Designing a nanobody against a Branchiibius HTH hxlR-type domain-containing protein

The target, an HTH hxlR-type domain-containing protein from Branchiibius: MLIDDAEHGDLAALAELARVLTFRNLRLLELLRQAEAPALPRDLGLTAGDLNAAEKLRILARVGLVRPVPTKPLRYVIEPGVLPRLGKLVARLGAKQAVAVGSVAGASGPTK

The starting nanobody binder, numbered sequentially rather than by an antibody scheme: QVQLVESGGGLAKPGGSLRLSCVATGTIGRVRYRGWYRQAPGKDRELVAEIFRDGILNYADSVKGRFTISRDDAKNAVYLQMSDLKSEDTAVYYCNIYISYDSDGISDFDFYWGQGTRVTVSS

Co-folded model of the target and the binder:
Amino acid sequence: MLIDDAEHGDLAALAELARVLTFRNLRLLELLRQAEAPALPRDLGLTAGDLNAAEKLRILARVGLVRPVPTKPLRYVIEPGVLPRLGKLVARLGAKQAVAVGSVAGASGPTK
Amino acid sequence: QVQLVESGGGLAKPGGSLRLSCVATGTIGRVRYRGWYRQAPGKDRELVAEIFRDGILNYADSVKGRFTISRDDAKNAVYLQMSDLKSEDTAVYYCNIYISYDSDGISDFDFYWGQGTRVTVSS
Repeated sequence: MLIDDAEHGDLAALAELARVLTFRNLRLLELLRQAEAPALPRDLGLTAGDLNAAEKLRILARVGLVRPVPTKPLRYVIEPGVLPRLGKLVARLGAKQAVAVGSVAGASGPTK
Repeated sequence: QVQLVESGGGLAKPGGSLRLSCVATGTIGRVRYRGWYRQAPGKDRELVAEIFRDGILNYADSVKGRFTISRDDAKNAVYLQMSDLKSEDTAVYYCNIYISYDSDGISDFDFYWGQGTRVTVSS
């Protein structure tokens, strides 16, 4: 998964992960964390006001931050074990950019 | 490590009843979600019933009024009382739990499936 490659020093993987971590994607991830349960893309999208939540969840799954539960209906959970790993990775980025004043999460500003 | 032990499946006649049990054992964090799913041959695994952290229940339309989900927090268990069974209920039933715990001050989660218990309803 992309997060595994980023942890092992793959700079291209790290850059792609940073591009995926938009405010809107981080909002969906946080809602899923707060749910503490498998969640429907539709319900997450309604709460977040995000018409493209299903597509964003597929992207988050591709990069290894969430896991699809391949059931009817399709749901997502936080990838087991991933949140501490992501936190450490983001902290290392913040430490390397000690003079930068951007977000610790490495997300770009709001996107569509 | 967490293991789920399912029991209570078997053969039933139409109109009959079965009670499924699923008990979580091992090193357990806080159980936040409990669900029952089922899978008939050649079909996707589908939701049957679930209990969320706040006690809210949800049922598939096909089982409303016939099935009841319940839990026992002291045993980390989830149950499915199945009544008025129909041939369409024939499937392997899986329990599912979602657990939270803290790892170095950060929330973390695990997601577990049982091995399944077969329910057969035949006329």

All structures and binding changes here are computed predictions, unconfirmed by measurement.

1. Problem: With the starting binder as the reference, what do Ser103→Val and Ser107→Lys in its CDR3 loop do? Solution: Predicted affinity rises. Both serines only grazed the target. Val103 now rests on target Pro84, and Lys107 forms a salt bridge with target Glu36, despite the like charge of target Arg33 nearby. Either swap could be responsible, and both enter the reference.

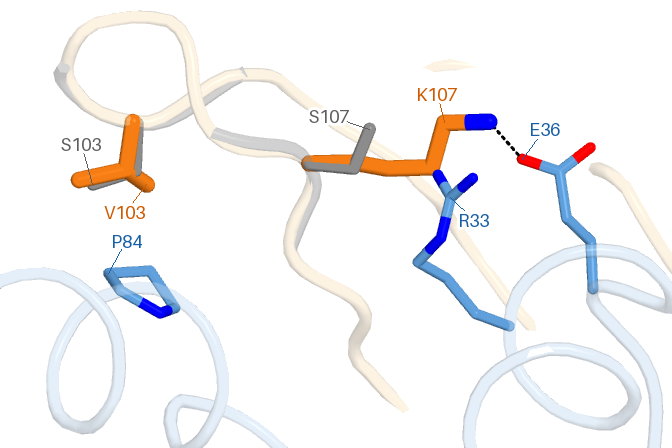
Ser107→Lys and Ser103→Val near target Arg33, Glu36 and Pro84, with old side chains gray, new ones orange and target residues blue. Here and below, any dashes link polar atoms that lie close in one sampled model; the text follows the consensus of the predictions, so the two can differ.

2. Problem: What follows from Ile106→Val in CDR3? Solution: Predicted affinity holds about level, and the reference stays. Valine is one carbon smaller but still reaches Leu83 and Pro84 on a target helix, so that carbon seems dispensable.

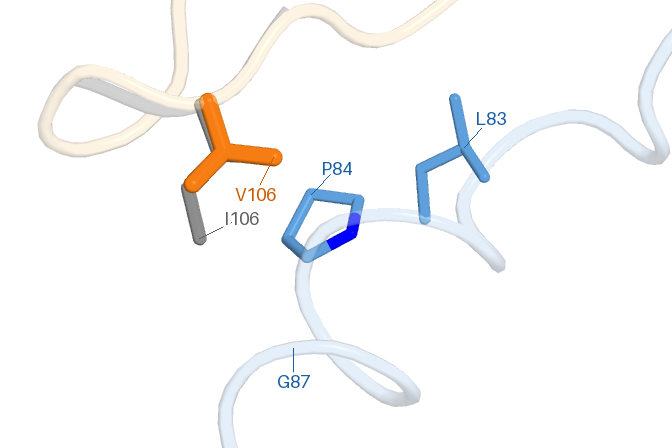
Ile106→Val beside target Leu83, Pro84 and Gly87.

3. Problem: What if Ile106→Val comes with Arg32→His in CDR1 and Phe109→Val and Asp110→Tyr in CDR3? Solution: Predicted affinity falls sharply. His32 lacks arginine's salt bridge to target Glu36. Phe109 covered target Arg33, Glu36, Ile78 and Leu83, whereas valine reaches only Ile78, and Val106 loses steady contact. These losses probably outweigh Tyr110 settling against target Pro80.

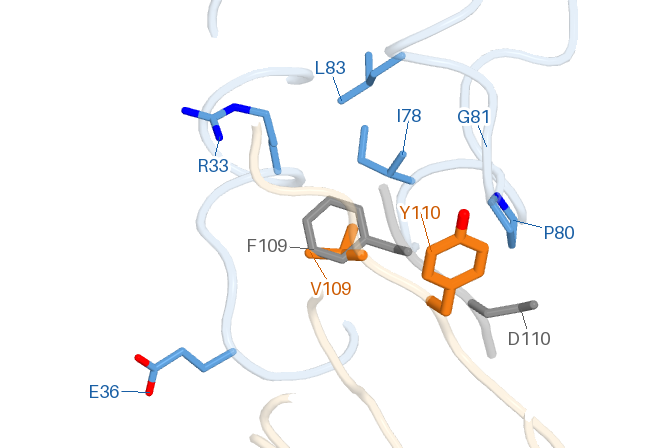
Phe109→Val and Asp110→Tyr near target Arg33, Glu36, Ile78 and Pro80.

4. Problem: How does Tyr33→Trp in CDR1 fare? Solution: It is expected to hurt binding badly. Tyrosine lay against target Ala37 and Pro38, while tryptophan meets target Val77 with the binder docked differently. The larger ring may not fit against the original loop.

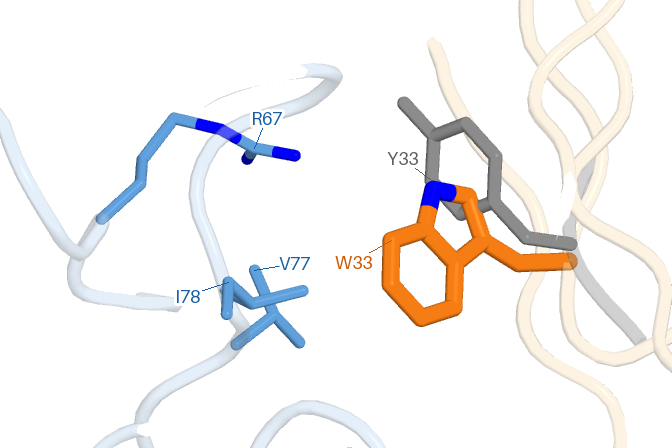
Tyr33→Trp near target Arg67, Val77 and Ile78, with the reference overlaid on the mutant's pose.

5. Problem: What does Phe111→Leu in CDR3 do? Solution: Predicted affinity rises, and the swap joins the reference. Phenylalanine touched target Pro38, Val69 and Val77, of which leucine keeps only Val69. Binder Tyr98 picks up target Pro38 and binder Asp110 meets target Pro80, but other contacts disappear, so the gain has no clear structural explanation.

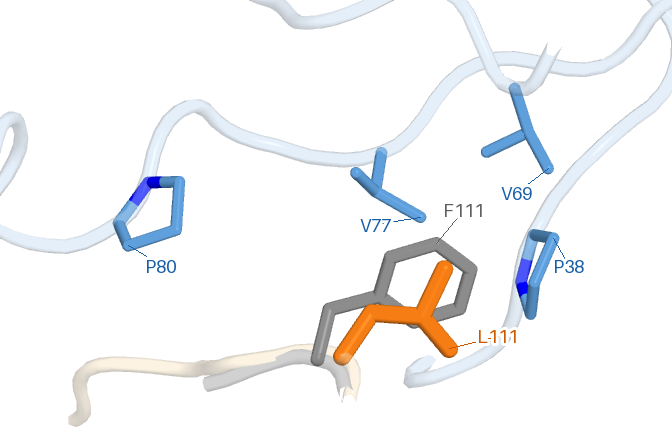
Phe111→Leu among target Pro38, Val69 and Val77.

6. Problem: What happens with Val103→Ser, which restores the starting residue? Solution: Predicted affinity is essentially unchanged, and the reference keeps valine. Serine also sits against target Pro84 here, so this contact does not appear to need a hydrophobic side chain.

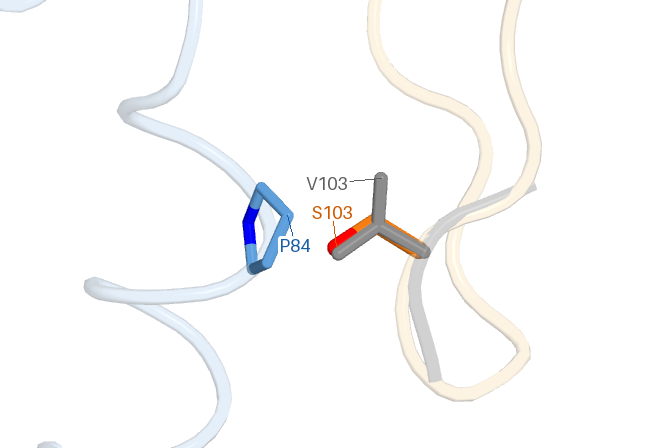
Val103→Ser beside target Pro84.

7. Problem: How does Ile106→Val fare alongside Lys107→Tyr? Solution: Predicted affinity barely moves, and the reference stands. Val106 retains target Leu83 and Pro84. Tyr107 gives up the salt bridge to target Glu36 and only brushes target Leu83. A new hydrogen bond from binder Tyr98 to the backbone of target Ile78 may compensate, or the bridge may be worth little.

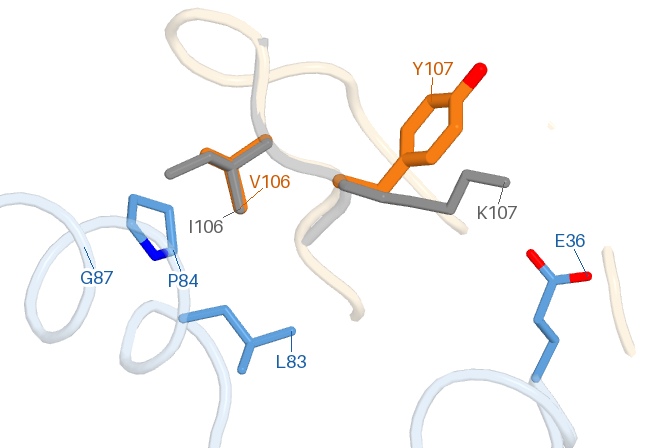
Ile106→Val and Lys107→Tyr near target Glu36, Leu83 and Pro84.

8. Problem: What comes of Asp54→Asn in CDR2 with Ile106→Val, Phe109→Tyr and Asp110→Val? Solution: The set is expected to help binding, and all four swaps enter the reference. Tyr109 keeps the ring's contacts with target Arg33 and Glu36, adds hydrogen bonds to both, and reaches target Leu83. Binder Tyr98 bonds to the backbone of target Ile78 while leaving Pro38. Position 54 still has no lasting contact, Val106 keeps isoleucine's partners, and Val110 eases off target Pro80. The new hydroxyl plausibly suits its charged neighbours, but no mutant isolates it.

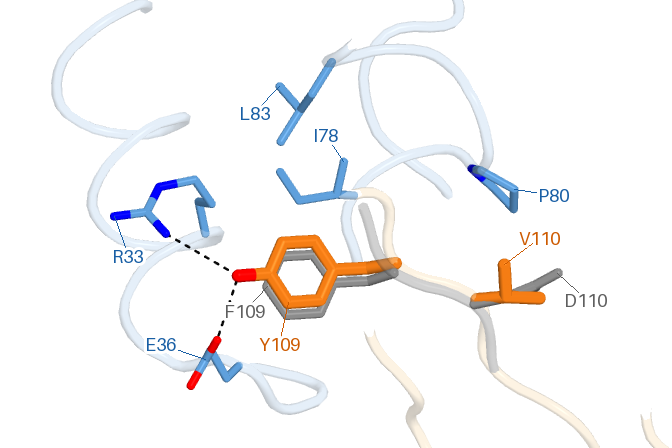
Phe109→Tyr and Asp110→Val near target Arg33, Glu36, Pro80 and Leu83.

9. Problem: What about Glu50→Arg and Arg53→Leu in CDR2, with Tyr98→Phe and Leu111→Tyr in CDR3? Solution: Predicted affinity falls steeply. The binder cannot be placed reliably, so its new contacts are unknown. Glu50 had paired with target Arg75, and Arg53 with target Glu36. Removing both salt bridges and bringing two arginines together could explain the fall, though the CDR3 swaps may contribute.

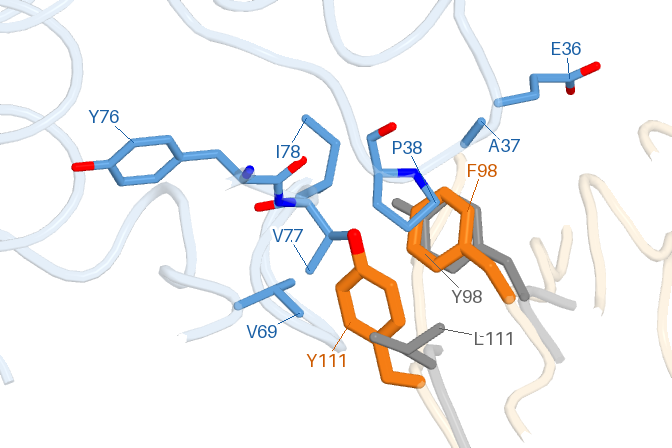
Tyr98→Phe and Leu111→Tyr overlaid on the reference pose, near target Glu36, Val69 and Val77.

10. Problem: What is the effect of Lys107→Gln with Asp108→Glu in CDR3? Solution: Predicted affinity falls. Neutral Gln107 loses the salt bridge to target Glu36. The longer Glu108 still bonds to the backbone of target Gly81 but leaves Pro84. Binder Tyr109 also loses its hydrogen bonds, suggesting that the disturbance spreads along the loop.

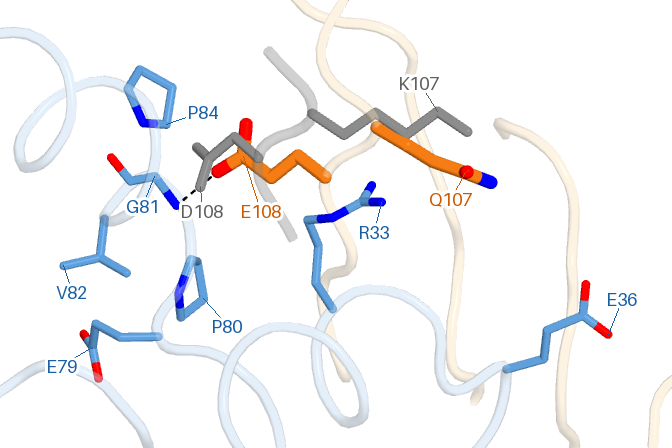
Asp108→Glu and Lys107→Gln near target Glu36, Gly81 and Pro84.

11. Problem: How do Arg32→Tyr, Tyr33→Pro, Asp104→Trp and Leu111→Glu act together? Solution: They are expected to hurt binding severely. The pose changes, and the salt bridges from Arg32 to target Glu36 and from Asp104 to target Lys88 vanish. Pro33 loses tyrosine's hold on target Ala37, Pro38 and Arg75, and charged Glu111 leaves the nonpolar target Val69. No single swap can be blamed.

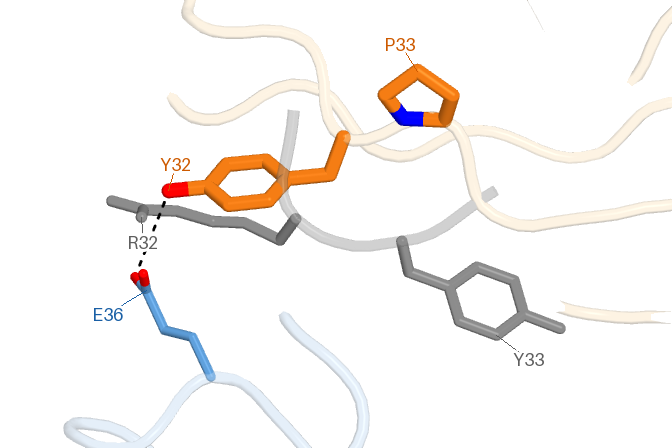
Tyr33→Pro and Arg32→Tyr with target Glu36, the reference overlaid on the mutant's pose.

12. Problem: What does Tyr98→Ser do alone? Solution: Predicted affinity falls a long way, and no dependable docking emerges. Tyrosine spanned target Glu36, Ala37 and Val77 and bonded to the backbone of target Ile78. Serine keeps a hydroxyl but is probably too short to link that loop and strand.

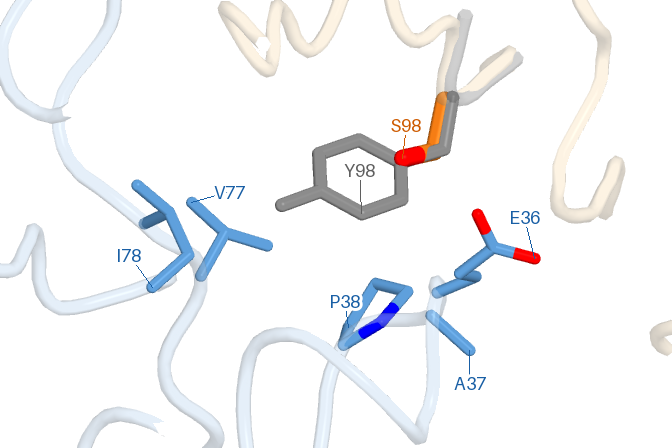
Tyr98→Ser overlaid on the reference pose, near target Glu36, Ala37, Val77 and Ile78.

13. Problem: What results from Tyr33→Gln, Arg53→Gly, Val103→Phe and Lys107→His? Solution: There is a large fall in predicted affinity. The binder shifts, with Gln33 merely skimming target Pro80 in place of tyrosine's contacts, and Phe103 off target Pro84. Gly53 and His107 both lose salt bridges to target Glu36. Several anchors going at once probably unseats the binder.

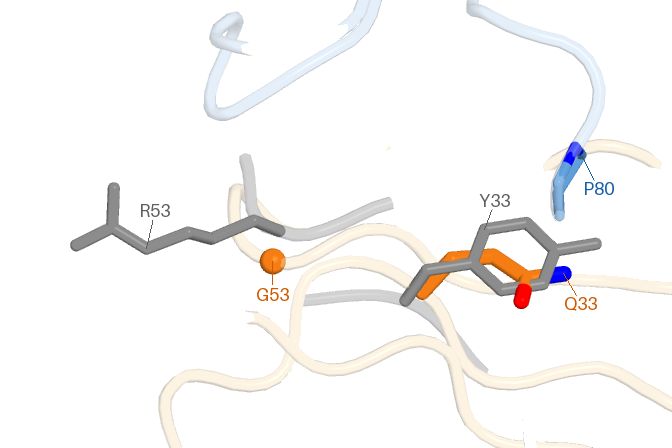
Tyr33→Gln and Arg53→Gly with target Pro80, the reference overlaid on the mutant's pose.

14. Problem: Where do Tyr98→Phe, Val103→Ile, Val106→Tyr and Lys107→Met lead? Solution: Predicted affinity falls heavily. Phe98 keeps the ring contacts but has no hydroxyl for the backbone of target Ile78. Ile103 leaves target Pro84, and Tyr106 trades target Leu83 for Gly87. Met107 cannot form the salt bridge to target Glu36, which binder Tyr109 also lets go. Lost polar contacts may matter, but the swaps cannot be separated.

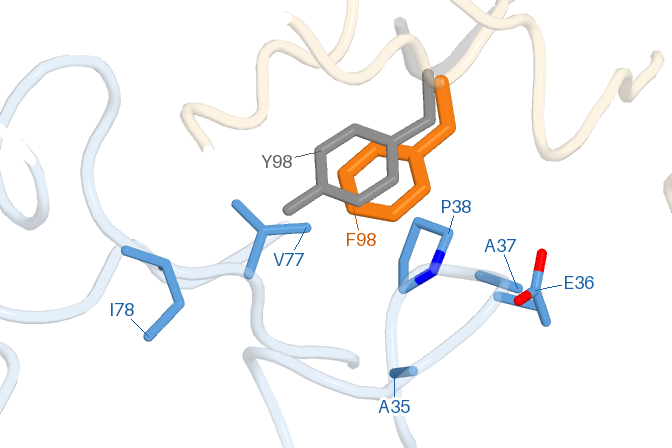
Tyr98→Phe among target Glu36, Ala37, Pro38, Val77 and Ile78.

15. Problem: How does the CDR3 pair Ile99→Val and Tyr109→Ala fare? Solution: It is expected to hurt binding. Neither residue at 99 holds the target. Ala109 loses tyrosine's contacts with target Arg33, Glu36 and Leu83, and binder Lys107 loses its salt bridge. Removing the tyrosine is the likelier cause, though position 99 could act indirectly.

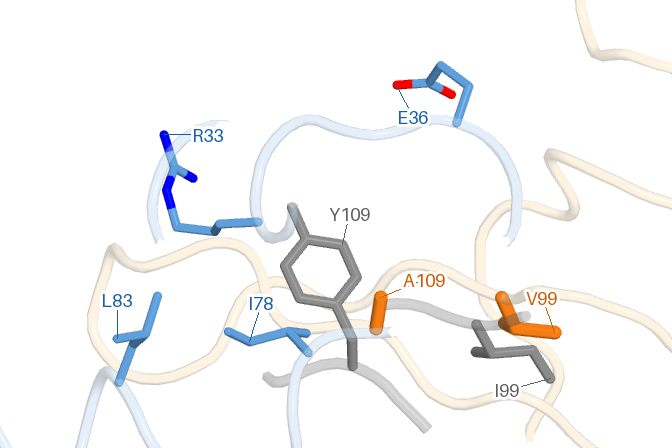
Tyr109→Ala and Ile99→Val with target Arg33, Glu36, Ile78 and Leu83.

16. Problem: What if Arg32→Ser accompanies Tyr98→Val? Solution: Predicted affinity falls. Ser32 replaces the salt bridge to target Glu36 with a hydrogen bond to its backbone, and Val98 touches only target Pro38. Binder Arg30 and Ser100 make new polar contacts with target Glu36, which may cushion the loss.

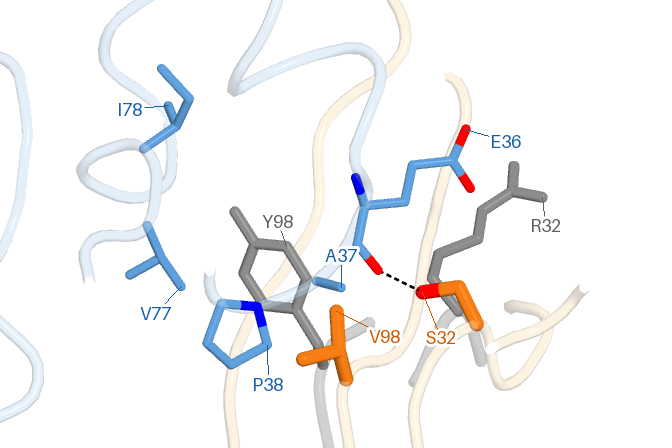
Tyr98→Val and Arg32→Ser near target Glu36, Pro38 and Val77.

17. Problem: What does Arg32→Lys do by itself? Solution: This swap is expected to hurt binding. Lysine keeps both the packing and the salt bridge with target Glu36, yet binder Tyr109 loses its hydrogen bonds to target Arg33 and Glu36. Arginine's broad, flat charged group may organize this network in a way that charge alone cannot.

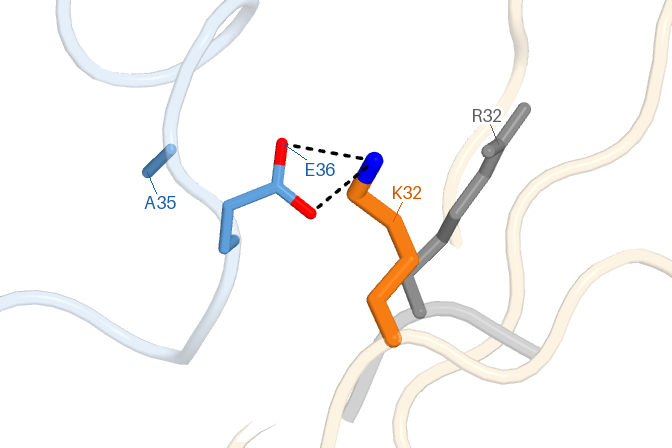
Arg32→Lys beside target Ala35 and Glu36.

18. Problem: What do Glu50→Asp and Tyr98→Trp do together? Solution: Predicted affinity falls greatly, and the binder's placement becomes uncertain. The shorter aspartate may not reach target Arg75, and tryptophan may crowd the space tyrosine filled between target Ala37 and Val77. Neither idea can be checked without a reliable structure.

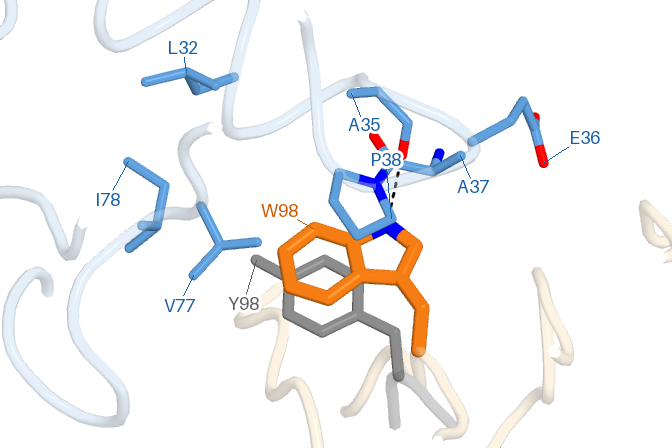
Tyr98→Trp near target Glu36, Ala37, Val77 and Ile78.

The best design is mutant 8, with predicted affinity far above the start and a confidently modelled interface. It carries Asp54→Asn, Ser103→Val, Ile106→Val, Ser107→Lys, Phe109→Tyr, Asp110→Val and Phe111→Leu.

Its sequence: QVQLVESGGGLAKPGGSLRLSCVATGTIGRVRYRGWYRQAPGKDRELVAEIFRNGILNYADSVKGRFTISRDDAKNAVYLQMSDLKSEDTAVYYCNIYISYDVDGVKDYVLYWGQGTRVTVSS

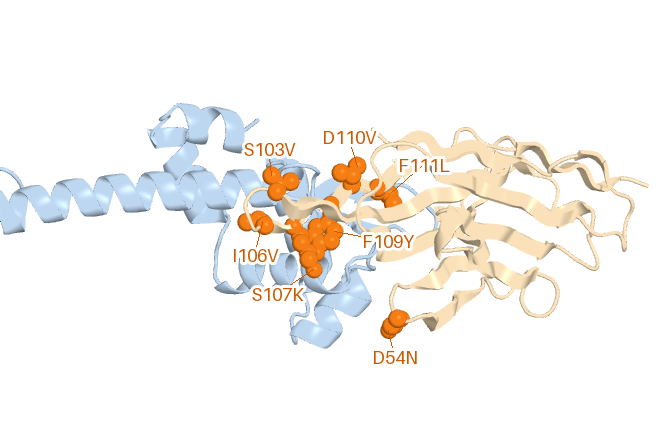
The final complex, with the target pale blue, the binder pale orange and side chains that differ from the start as orange spheres.

The predictions favor a binder that surrounds target Glu36 with positive charge from Arg32, Arg53 and Lys107. Arginine is preferred to lysine at 32, while Lys107 is replaceable in at least one setting. They also favor three binder tyrosines that combine packing with hydrogen bonding: Tyr33 at target Ala37, Pro38 and Arg75, Tyr98 between that loop and the target's Val77–Ile78 strand, and Tyr109 at target Arg33 and Glu36.

Around this core, modest nonpolar side chains suffice, with leucine at 111 facing target Val69 and valine or isoleucine at 106 facing target Leu83 and Pro84. Binder Glu50 and Asp104 pair with target Arg75 and Lys88, and binder Asp108 bonds to target Gly81, though none is tested alone. The framework contacts with target Thr71 and Lys72 are never varied. The predictions argue against tryptophan at 33 and serine at 98 and, less certainly because those swaps come in groups, against shrinking residue 109 or removing several salt bridges at once.